# Nanobody substitutions against a Dehalococcoidia phosphohydrolase-associated domain-containing protein

The target is a phosphohydrolase-associated domain-containing protein from Dehalococcoidia.

Target sequence: MSPETREAANALRQFLFERVYNIAREEAERAREVVRLLYQYLIGHDEALPTEYKLRDESVARRVVDYIAGMTDNYAQGMAERIITSQHERKARI

Starting nanobody, numbered sequentially along the chain: QVQLQESGGGLVQPGGSLRLSCAASGSIDGFFGMGWYRQTPGNQRELVATIYYGSITYYADSLKGRFTISRENAENTVYLQMNSLKPEDTAIYYCKYERILGGGGLYDYWGQGTQVTVSS

Predicted structure:
């Protein structure tokens, strides 16, 4: 393998690694935003917790964290969207 | 504190277009939504359009098809594209930033408003 071919292969490898890393970082940032929104909402609306989490002998904050921690990413995203829709309908009164 | 910088207002003829922008800065963590409201003298502010987390949008029914709200990716700037403007669209247009904080509280921050005047 020529020096030029080896150098091009290394440059390509570095580019692909950085792209995968940036995608993973963006996904992590998005997931963190969903979790933050859910936490900040649920800590003030513990009536929205499932019965099994309402009955635990723990602080509201701990029960909320445990509920969120048990969610799939798809479920968490869907709940965030429902919270947004509900809050909009309350303010807009359509 | 959230600071909002509005721009793009002005005088335009009927049938014309304007694009409003609103840039948020300061304590902008906890983004929930951003939107545009408008107000004429003697009336309450009315919703024009709002965009929430996840690009979920809402528009006032009377403005369907003429106005479009958008948000730049990873930016705290929203735009309102206003087309086919009519004299009844004349108003002060206010940007609003909605922030959600610990305890589930929603906090509203308002811009100073930008005048849109549609007249011959």
């Amino acid at each position: 393998m020529s020096p030029e071919t080896r150098e091009a292969a290394n440059a390509l490898r570095q580019f692909l690694f950085e792209r995968v890393y940036n995608i993973a970082r963006e996904e992590a940032e998005r997931a963190r935003e969903v979790v933050r929104l859910l936490y900040q909402y649920l800590i003030g609306h513990d009536e929205a917790l499932p019965t099994e989490y309402k009955l635990r002998d723990e602080s509201v904050a701990r029960r909320v964290v445990d509920y969120i921690a048990g969610m799939t990413d798809n479920y968490a995203q869907g709940m965030a969207e429902r919270i947004i829709t509900s809050q909009h309908e309350r303010k807009a009164r359509i | 504190q959230v600071q909002l910088q509005e721009s793009g207002g002005g005088l335009v003829q009927p049938g014309g277009s304007l694009r409003l922008s609103c840039a948020a800065s300061g304590s902008i963590d906890g983004f929930f939504g951003m939107g545009w409201y408008r107000q004429t003298p003697g009336n309450q502010r009315e919703l024009v359009a709002t965009i929430y987390y996840g690009s979920i949008t809402y528009y006032a029914d009377s403005l369907k098809g003429r106005f479009t709200i958008s948000r730049e990716n990873a930016e705290n700037t929203v735009y309102l594209q206003m087309n086919s403007l009519k004299p009844e669209d004349t108003a002060i247009y206010y940007c609003k930033y909605e922030r959600i904080l610990g305890g589930g509280g929603l906090y509203d921050y308002w811009g100073q408003g930008t005048q849109v005047t549609v007249s011959s």

All structures and effects on binding described here are computed predictions, not laboratory measurements.

## Position 58 in CDR2 and position 103 in CDR3

Computationally, the binder carrying Y58N binds less well than the starting design, which serves as the initial running best. The substitution trades an aromatic ring in CDR2 for a short amide. Neither design is placed reliably on the target, so no contact can account for the difference.

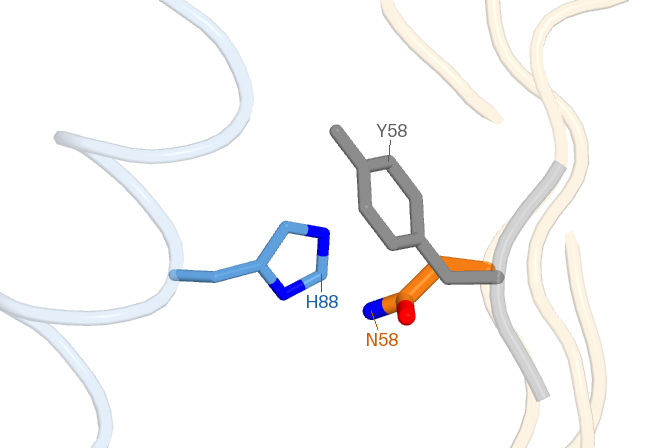
Y58N near target H88, with the old binder laid onto the new pose; the old side chain is gray, the new one orange and target residues blue. Dashes in these pictures mark polar contacts in a single prediction; the text counts only contacts that most of the models share.

The G103V variant's affinity is estimated to be lower than that of the running best. Valine adds a branched side chain to CDR3 and narrows the shapes its backbone can take. That may be the cost, although there is still no dependable binding pose to inspect.

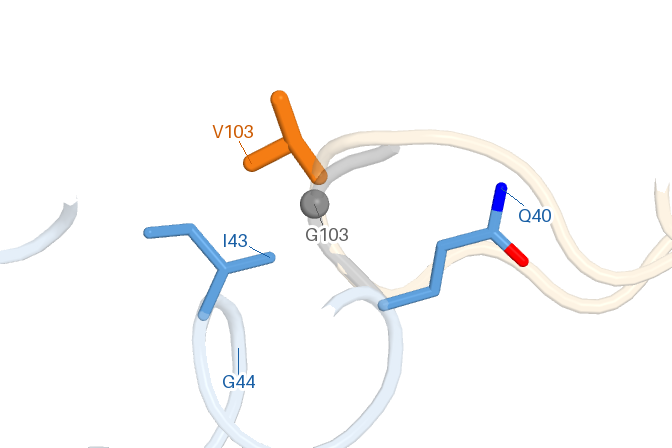
G103V with target Q40, I43 and G44.

For Y58L, the prediction is impaired binding. Leucine offers a nonpolar side chain without the ring, and the binder's placement stays uncertain. Neither replacement matches tyrosine, and the starting design is kept.

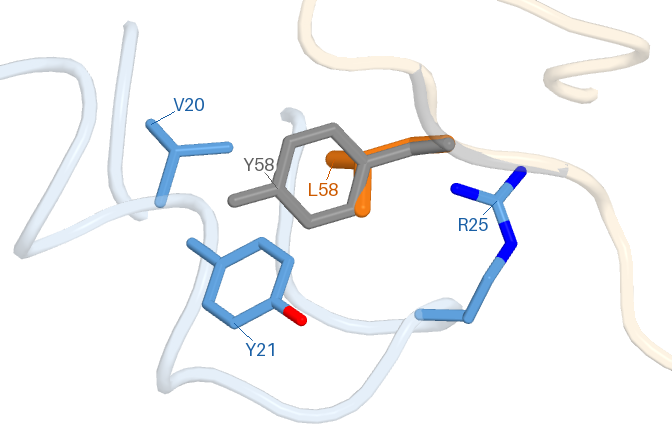
Y58L with target V20, Y21 and R25, the old binder laid onto the new pose.

## CDR1 and CDR3 along target E33 to I43

Computationally, the binder carrying G30N binds better than the running best and takes its place. The nanobody now has a well-defined pose, with its CDR1 asparagine just grazing target R36 and Q40. Such light contact hardly explains the gain, so replacing a flexible glycine may also help by settling the loop.

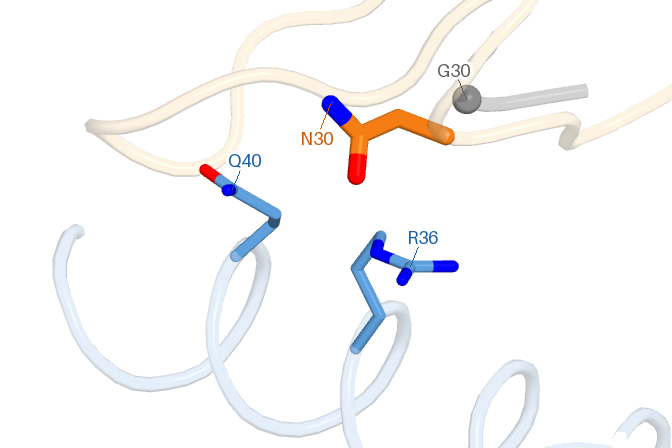
G30N with target R36 and Q40.

With G102T added, affinity is estimated to be higher than that of the running best. The CDR3 glycine offers only a backbone hydrogen bond to target Q40. Threonine keeps that bond, adds one from its side chain and rests against target I43. With both a hydroxyl and a methyl group, it seems well matched to an amide next to a hydrophobic residue.

Elsewhere, framework R71 gains a salt bridge to target E33 and the binder's G104 backbone bonds to target Q87, while binder I100 loses touch with target Y41. G102T is carried forward.

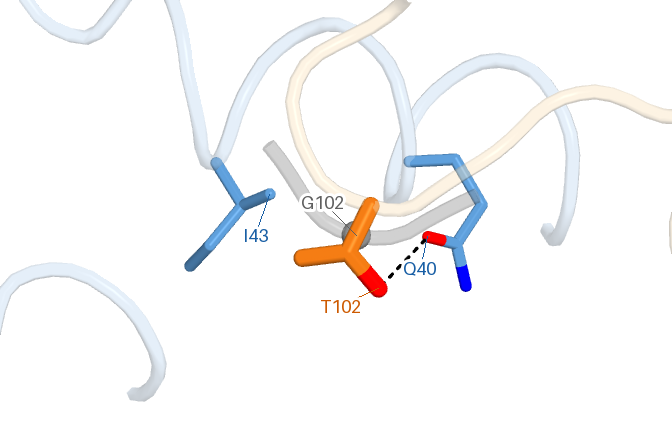
G102T with target Q40 and I43.

The model's output for F31Y is severely impaired binding. In the running best, F31 of CDR1 lies against target E33, but with tyrosine the binder can no longer be placed with confidence. The only difference is a hydroxyl, which may lack room or a hydrogen-bond partner in that pose. Phenylalanine stays.

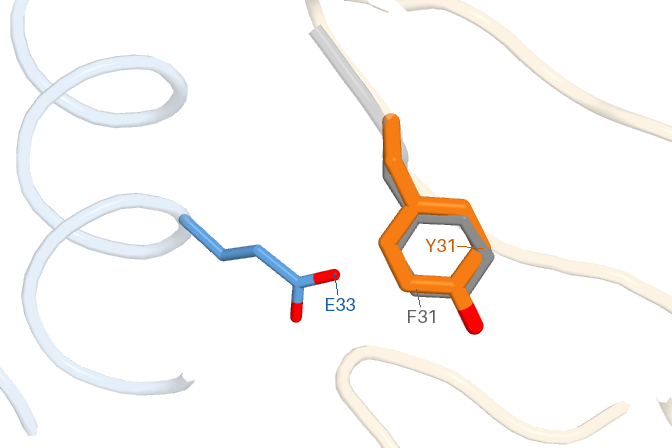
F31Y beside target E33, the variant laid onto the earlier design's pose.

## CDR2 and neighboring loops at the target helices

Computationally, the candidate combining Y52H, Y58F and R99K binds more favorably than the running best. In CDR2, Y52 touches target I84 and H88 and hydrogen bonds to H88 and K91, whereas histidine keeps only the I84 contact. Binder F58 gives up tyrosine's hydrogen bond to target T85, stays against H88 and picks up I84. Position 99 in CDR3 makes no lasting contact as either arginine or lysine.

Binder I100 regains target Y41, while binder Y53 parts from target R30 and I84, and T102 loses its backbone bond to target Q40. Better nonpolar packing may outweigh the lost hydrogen bonds, but no substitution can be credited individually. All three are carried forward.

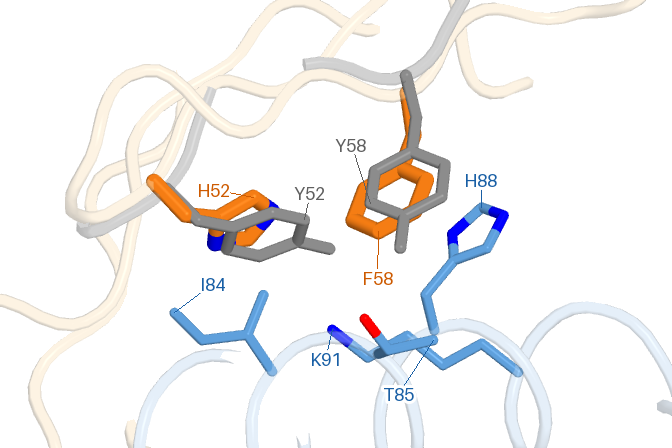
Y52H and Y58F with target I84, T85, H88 and K91.

A candidate with Y53L, F58Y and T102R has a lower estimated affinity than the running best, and its pose moves. Binder Y53 in CDR2 contacts target V34, Q77 and A80 and hydrogen bonds to Q77, while leucine sits against E33, R36 and L37 instead. Tyrosine at 58 exchanges target I84 for T85 and keeps H88. Arginine at 102 loses threonine's hold on target Q40 and I43.

In the new pose, binder T50 engages target H88 and the G54 backbone bonds to target E33. However, binder N30, F31 and I100 lose their packing with target Q40, E33 and L37, respectively. These losses plausibly outweigh the gains, though the cause cannot be narrowed to one substitution. None is kept.

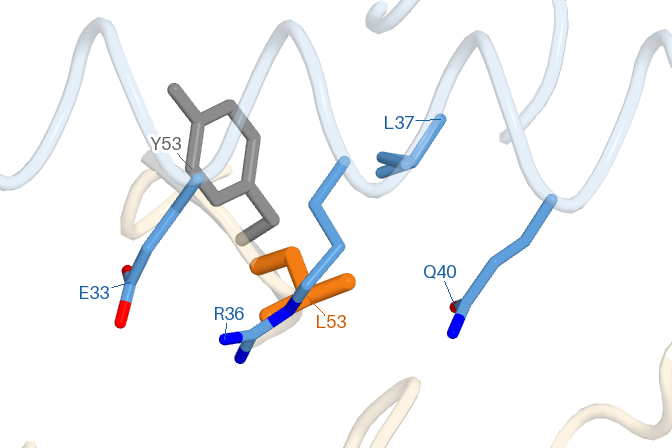
Y53L with target E33, R36, L37 and Q40, the old binder laid onto the new pose.

## CDR1 and CDR3 around target E33 and Q40

For F31Y, now made in the current running best, the prediction is again greatly impaired binding. The binder shifts, and where phenylalanine leans on target E33, tyrosine finds no stable partner. A large predicted loss in two backgrounds suggests that this site does not tolerate the added hydroxyl.

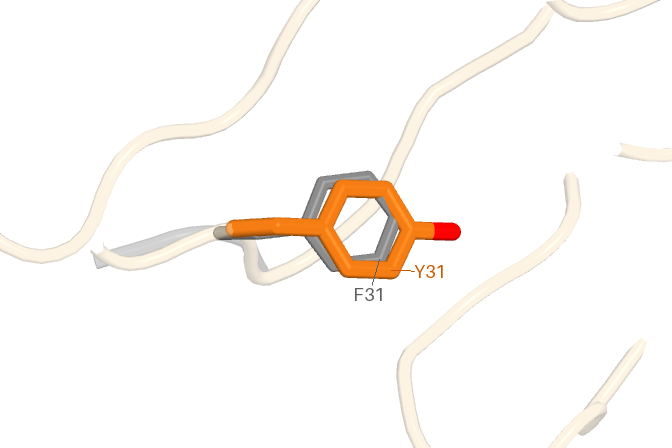
F31Y with the old binder laid onto the new pose and no target residue near enough to draw.

Computationally, the binder carrying G104N binds far less well than the running best. G104 in CDR3 hydrogen bonds to target Q40 from backbone to backbone, and the asparagine variant has no reliable pose. Such a bond brings the two main chains close together, which probably calls for glycine's small size or its unusual backbone angles.

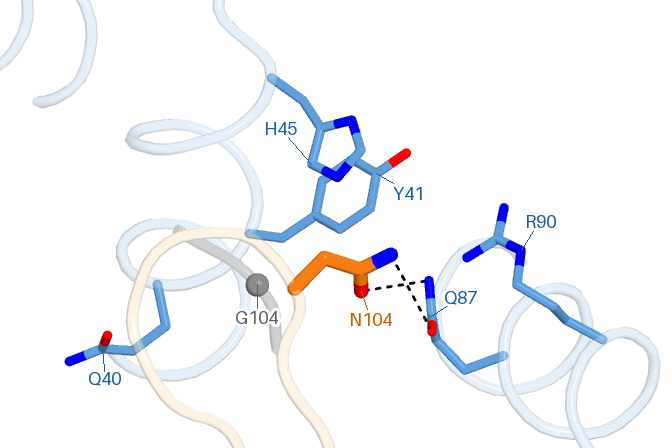
G104N with target Q40, Y41, H45, Q87 and R90.

The N30E variant's affinity is estimated to be close to that of the running best. Both side chains rest on target Q40, and the new negative charge gains no salt bridge with nearby target R36. The position appears to accept either polar residue, and N30 is retained.

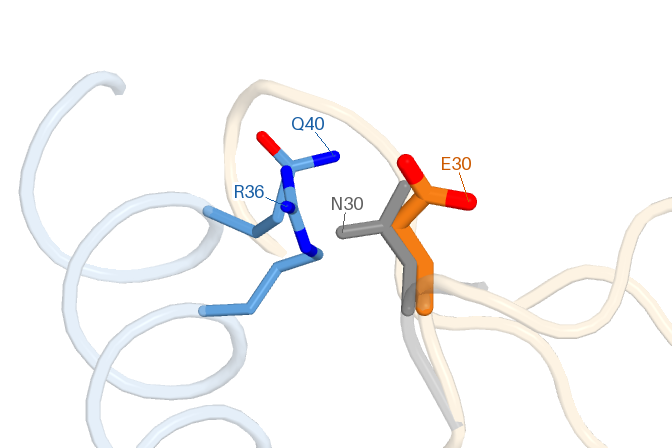
N30E with target R36 and Q40.

The model's output for G103D is sharply impaired binding. Like its neighbor, binder G103 bonds to the main chain of target Q40, and with aspartate the pose becomes uncertain. Since uncharged valine also fares worse in the starting design, losing glycine is a likelier common cause than charge alone.

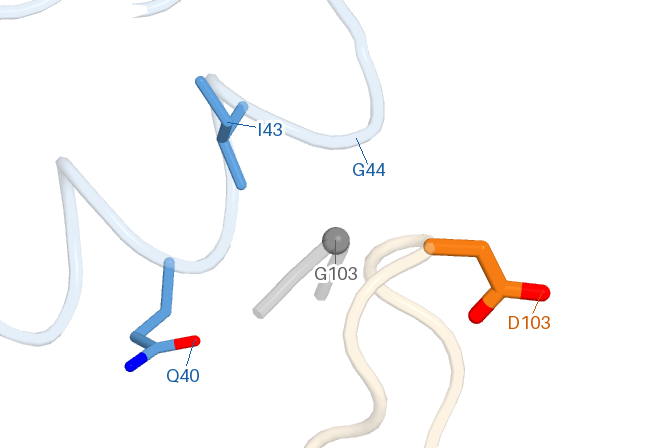
G103D with target Q40, I43 and G44.

Computationally, the I100Y candidate binds much more weakly than the running best. The CDR3 isoleucine nestles against target L37, Q40 and Y41, a largely nonpolar patch that suits a compact aliphatic group. Tyrosine leaves no trustworthy pose, perhaps because its long, rigid side chain cannot fit there. The running best is unchanged.

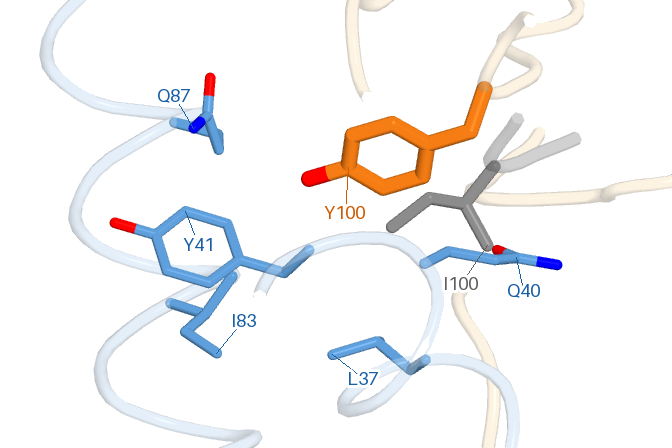
I100Y with target L37, Q40, Y41, I83 and Q87.

## The surface around target L37 and I84

The Y53P variant's affinity is estimated to be higher than that of the running best. Tyrosine reaches target V34, Q77 and A80, whereas proline lies against E33, V34 and L37. Tyrosine's hydrogen bond to target Q77 disappears, but the backbone of binder G54 now supplies one. Binder N30 also gains contact with target R36, and F58 with target T85.

Leucine at 53 reaches target E33 and L37 too, in a combined candidate that fares worse. Proline's advantage may therefore lie partly in how its ring shapes the CDR2 backbone. Y53P joins the running best.

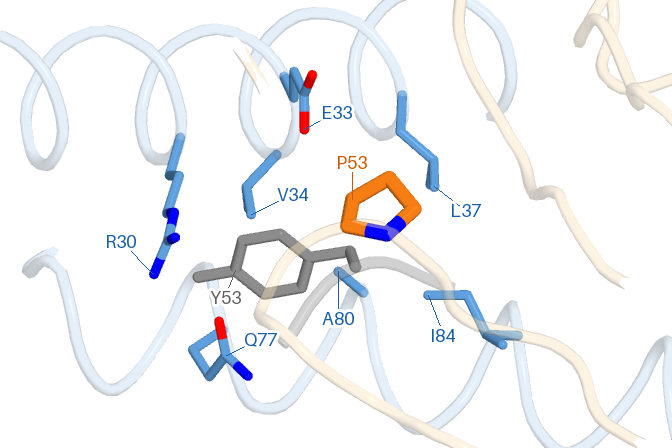
Y53P with target R30, E33, V34, L37, Q77, A80 and I84.

For F58N, the prediction is impaired binding. Phenylalanine spans target I84, T85 and H88, while asparagine only brushes H88. Binder I56 gains contact with target Q77 and A80, N30 swaps its packing on target R36 and Q40 for a hydrogen bond to Q40, and I100 loses target L37. Together with Y58N and Y58L, this suggests that position 58 benefits from a broad aromatic face. F58 stays.

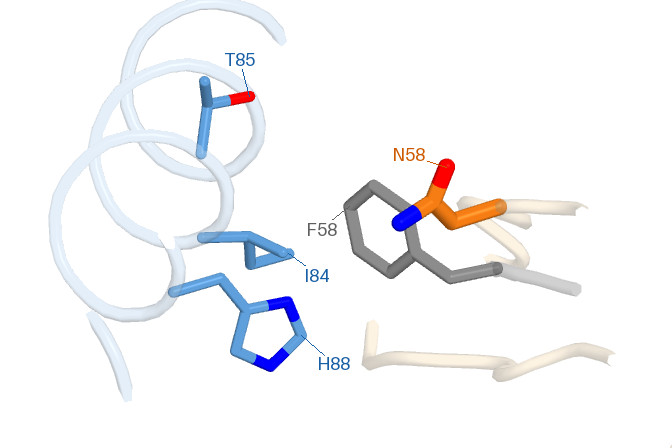
F58N with target I84, T85 and H88.

Computationally, the binder carrying F32K, P53Y and G104M binds far worse than the running best and has no dependable pose. Lysine brings a charge to where F32 of CDR1 covers target L37, I84 and Q87. Tyrosine removes the proline that sits on target E33, V34 and L37, and methionine replaces a glycine bonded to the backbone of target Q40. Any of these could contribute, and their shares cannot be separated. All three are dropped.

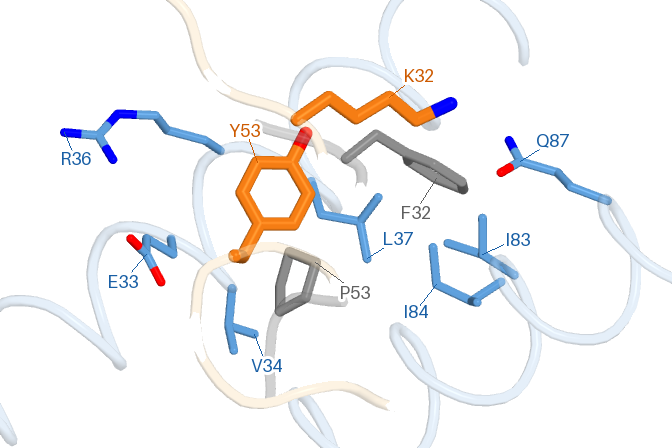
P53Y and F32K with target E33, V34, R36, L37, I83, I84 and Q87.

The F32T variant's affinity is estimated to be lower than that of the running best. Phenylalanine bridges target L37 on one helix and I84 and Q87 on another, while threonine only skims L37 and Q87. Binder P53 picks up target I84, and the backbones of T102 and G104 bond to target Q40 and Q87, respectively, although I100 loses its backbone bond to Q40. These adjustments apparently fail to make up for the missing ring, and F32 is kept.

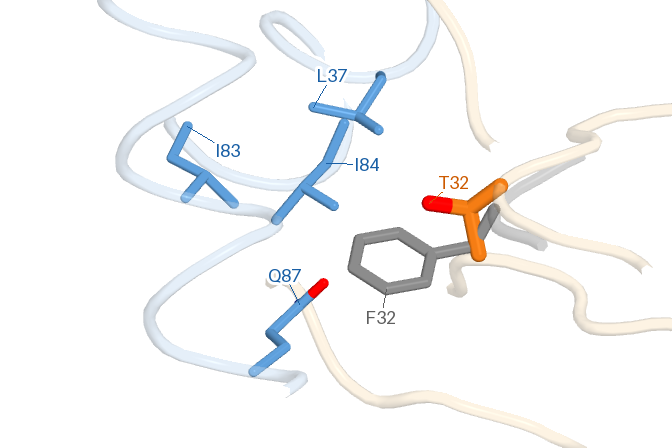
F32T with target L37, I83, I84 and Q87.

## The whole interface

The best design overall carries G30N, Y52H, Y53P, Y58F, R99K and G102T. It is predicted to bind far better than the starting nanobody, through a confidently modelled interface.

Final sequence: QVQLQESGGGLVQPGGSLRLSCAASGSIDNFFGMGWYRQTPGNQRELVATIHPGSITFYADSLKGRFTISRENAENTVYLQMNSLKPEDTAIYYCKYEKILTGGGLYDYWGQGTQVTVSS

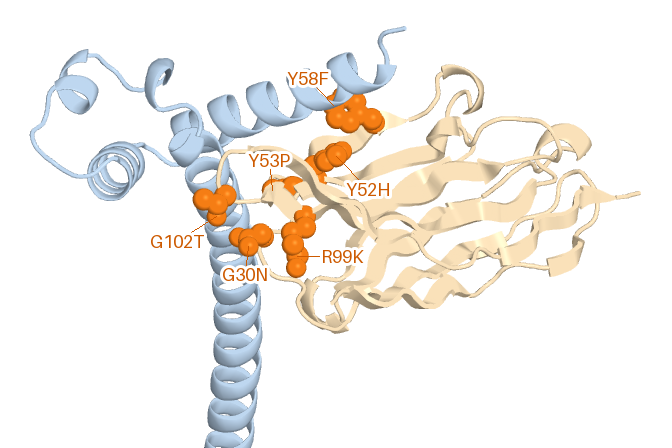
The final complex, with the target in pale blue, the binder in pale orange and the side chains that differ from the start as orange spheres.

The predictions favor a binder that covers the target's helical surface around L37 and I84 with well-fitted nonpolar groups. That means phenylalanine at binder position 32 to bridge the helices, proline at 53 against target V34 and L37, an aromatic ring at 58 beside target H88, and isoleucine at 100 against target L37 and Y41. Binder H52 and I56 add packing on target I84, and F31 lies against target E33.

Target Q40 is the main polar anchor. The predictions favor glycines at binder positions 103 and 104 to pair with its backbone, and threonine at 102 to hydrogen bond to it while touching target I43. Binder N30 rests on target Q40 and bonds to R36 in the final model, though glutamate does about as well where tried. Salt bridges join binder R71 to target E33 and binder E98 to target K91, while binder K96 sits near the like charge of K91. No candidate probes these charged pairs.

The predictions argue against a hydroxyl on the binder's F31, a bulky ring at 100, small polar residues at 32 or 58, and side chains at 103 or 104. Here, close packing and a loop backbone able to approach the target appear to matter more than extra polar groups.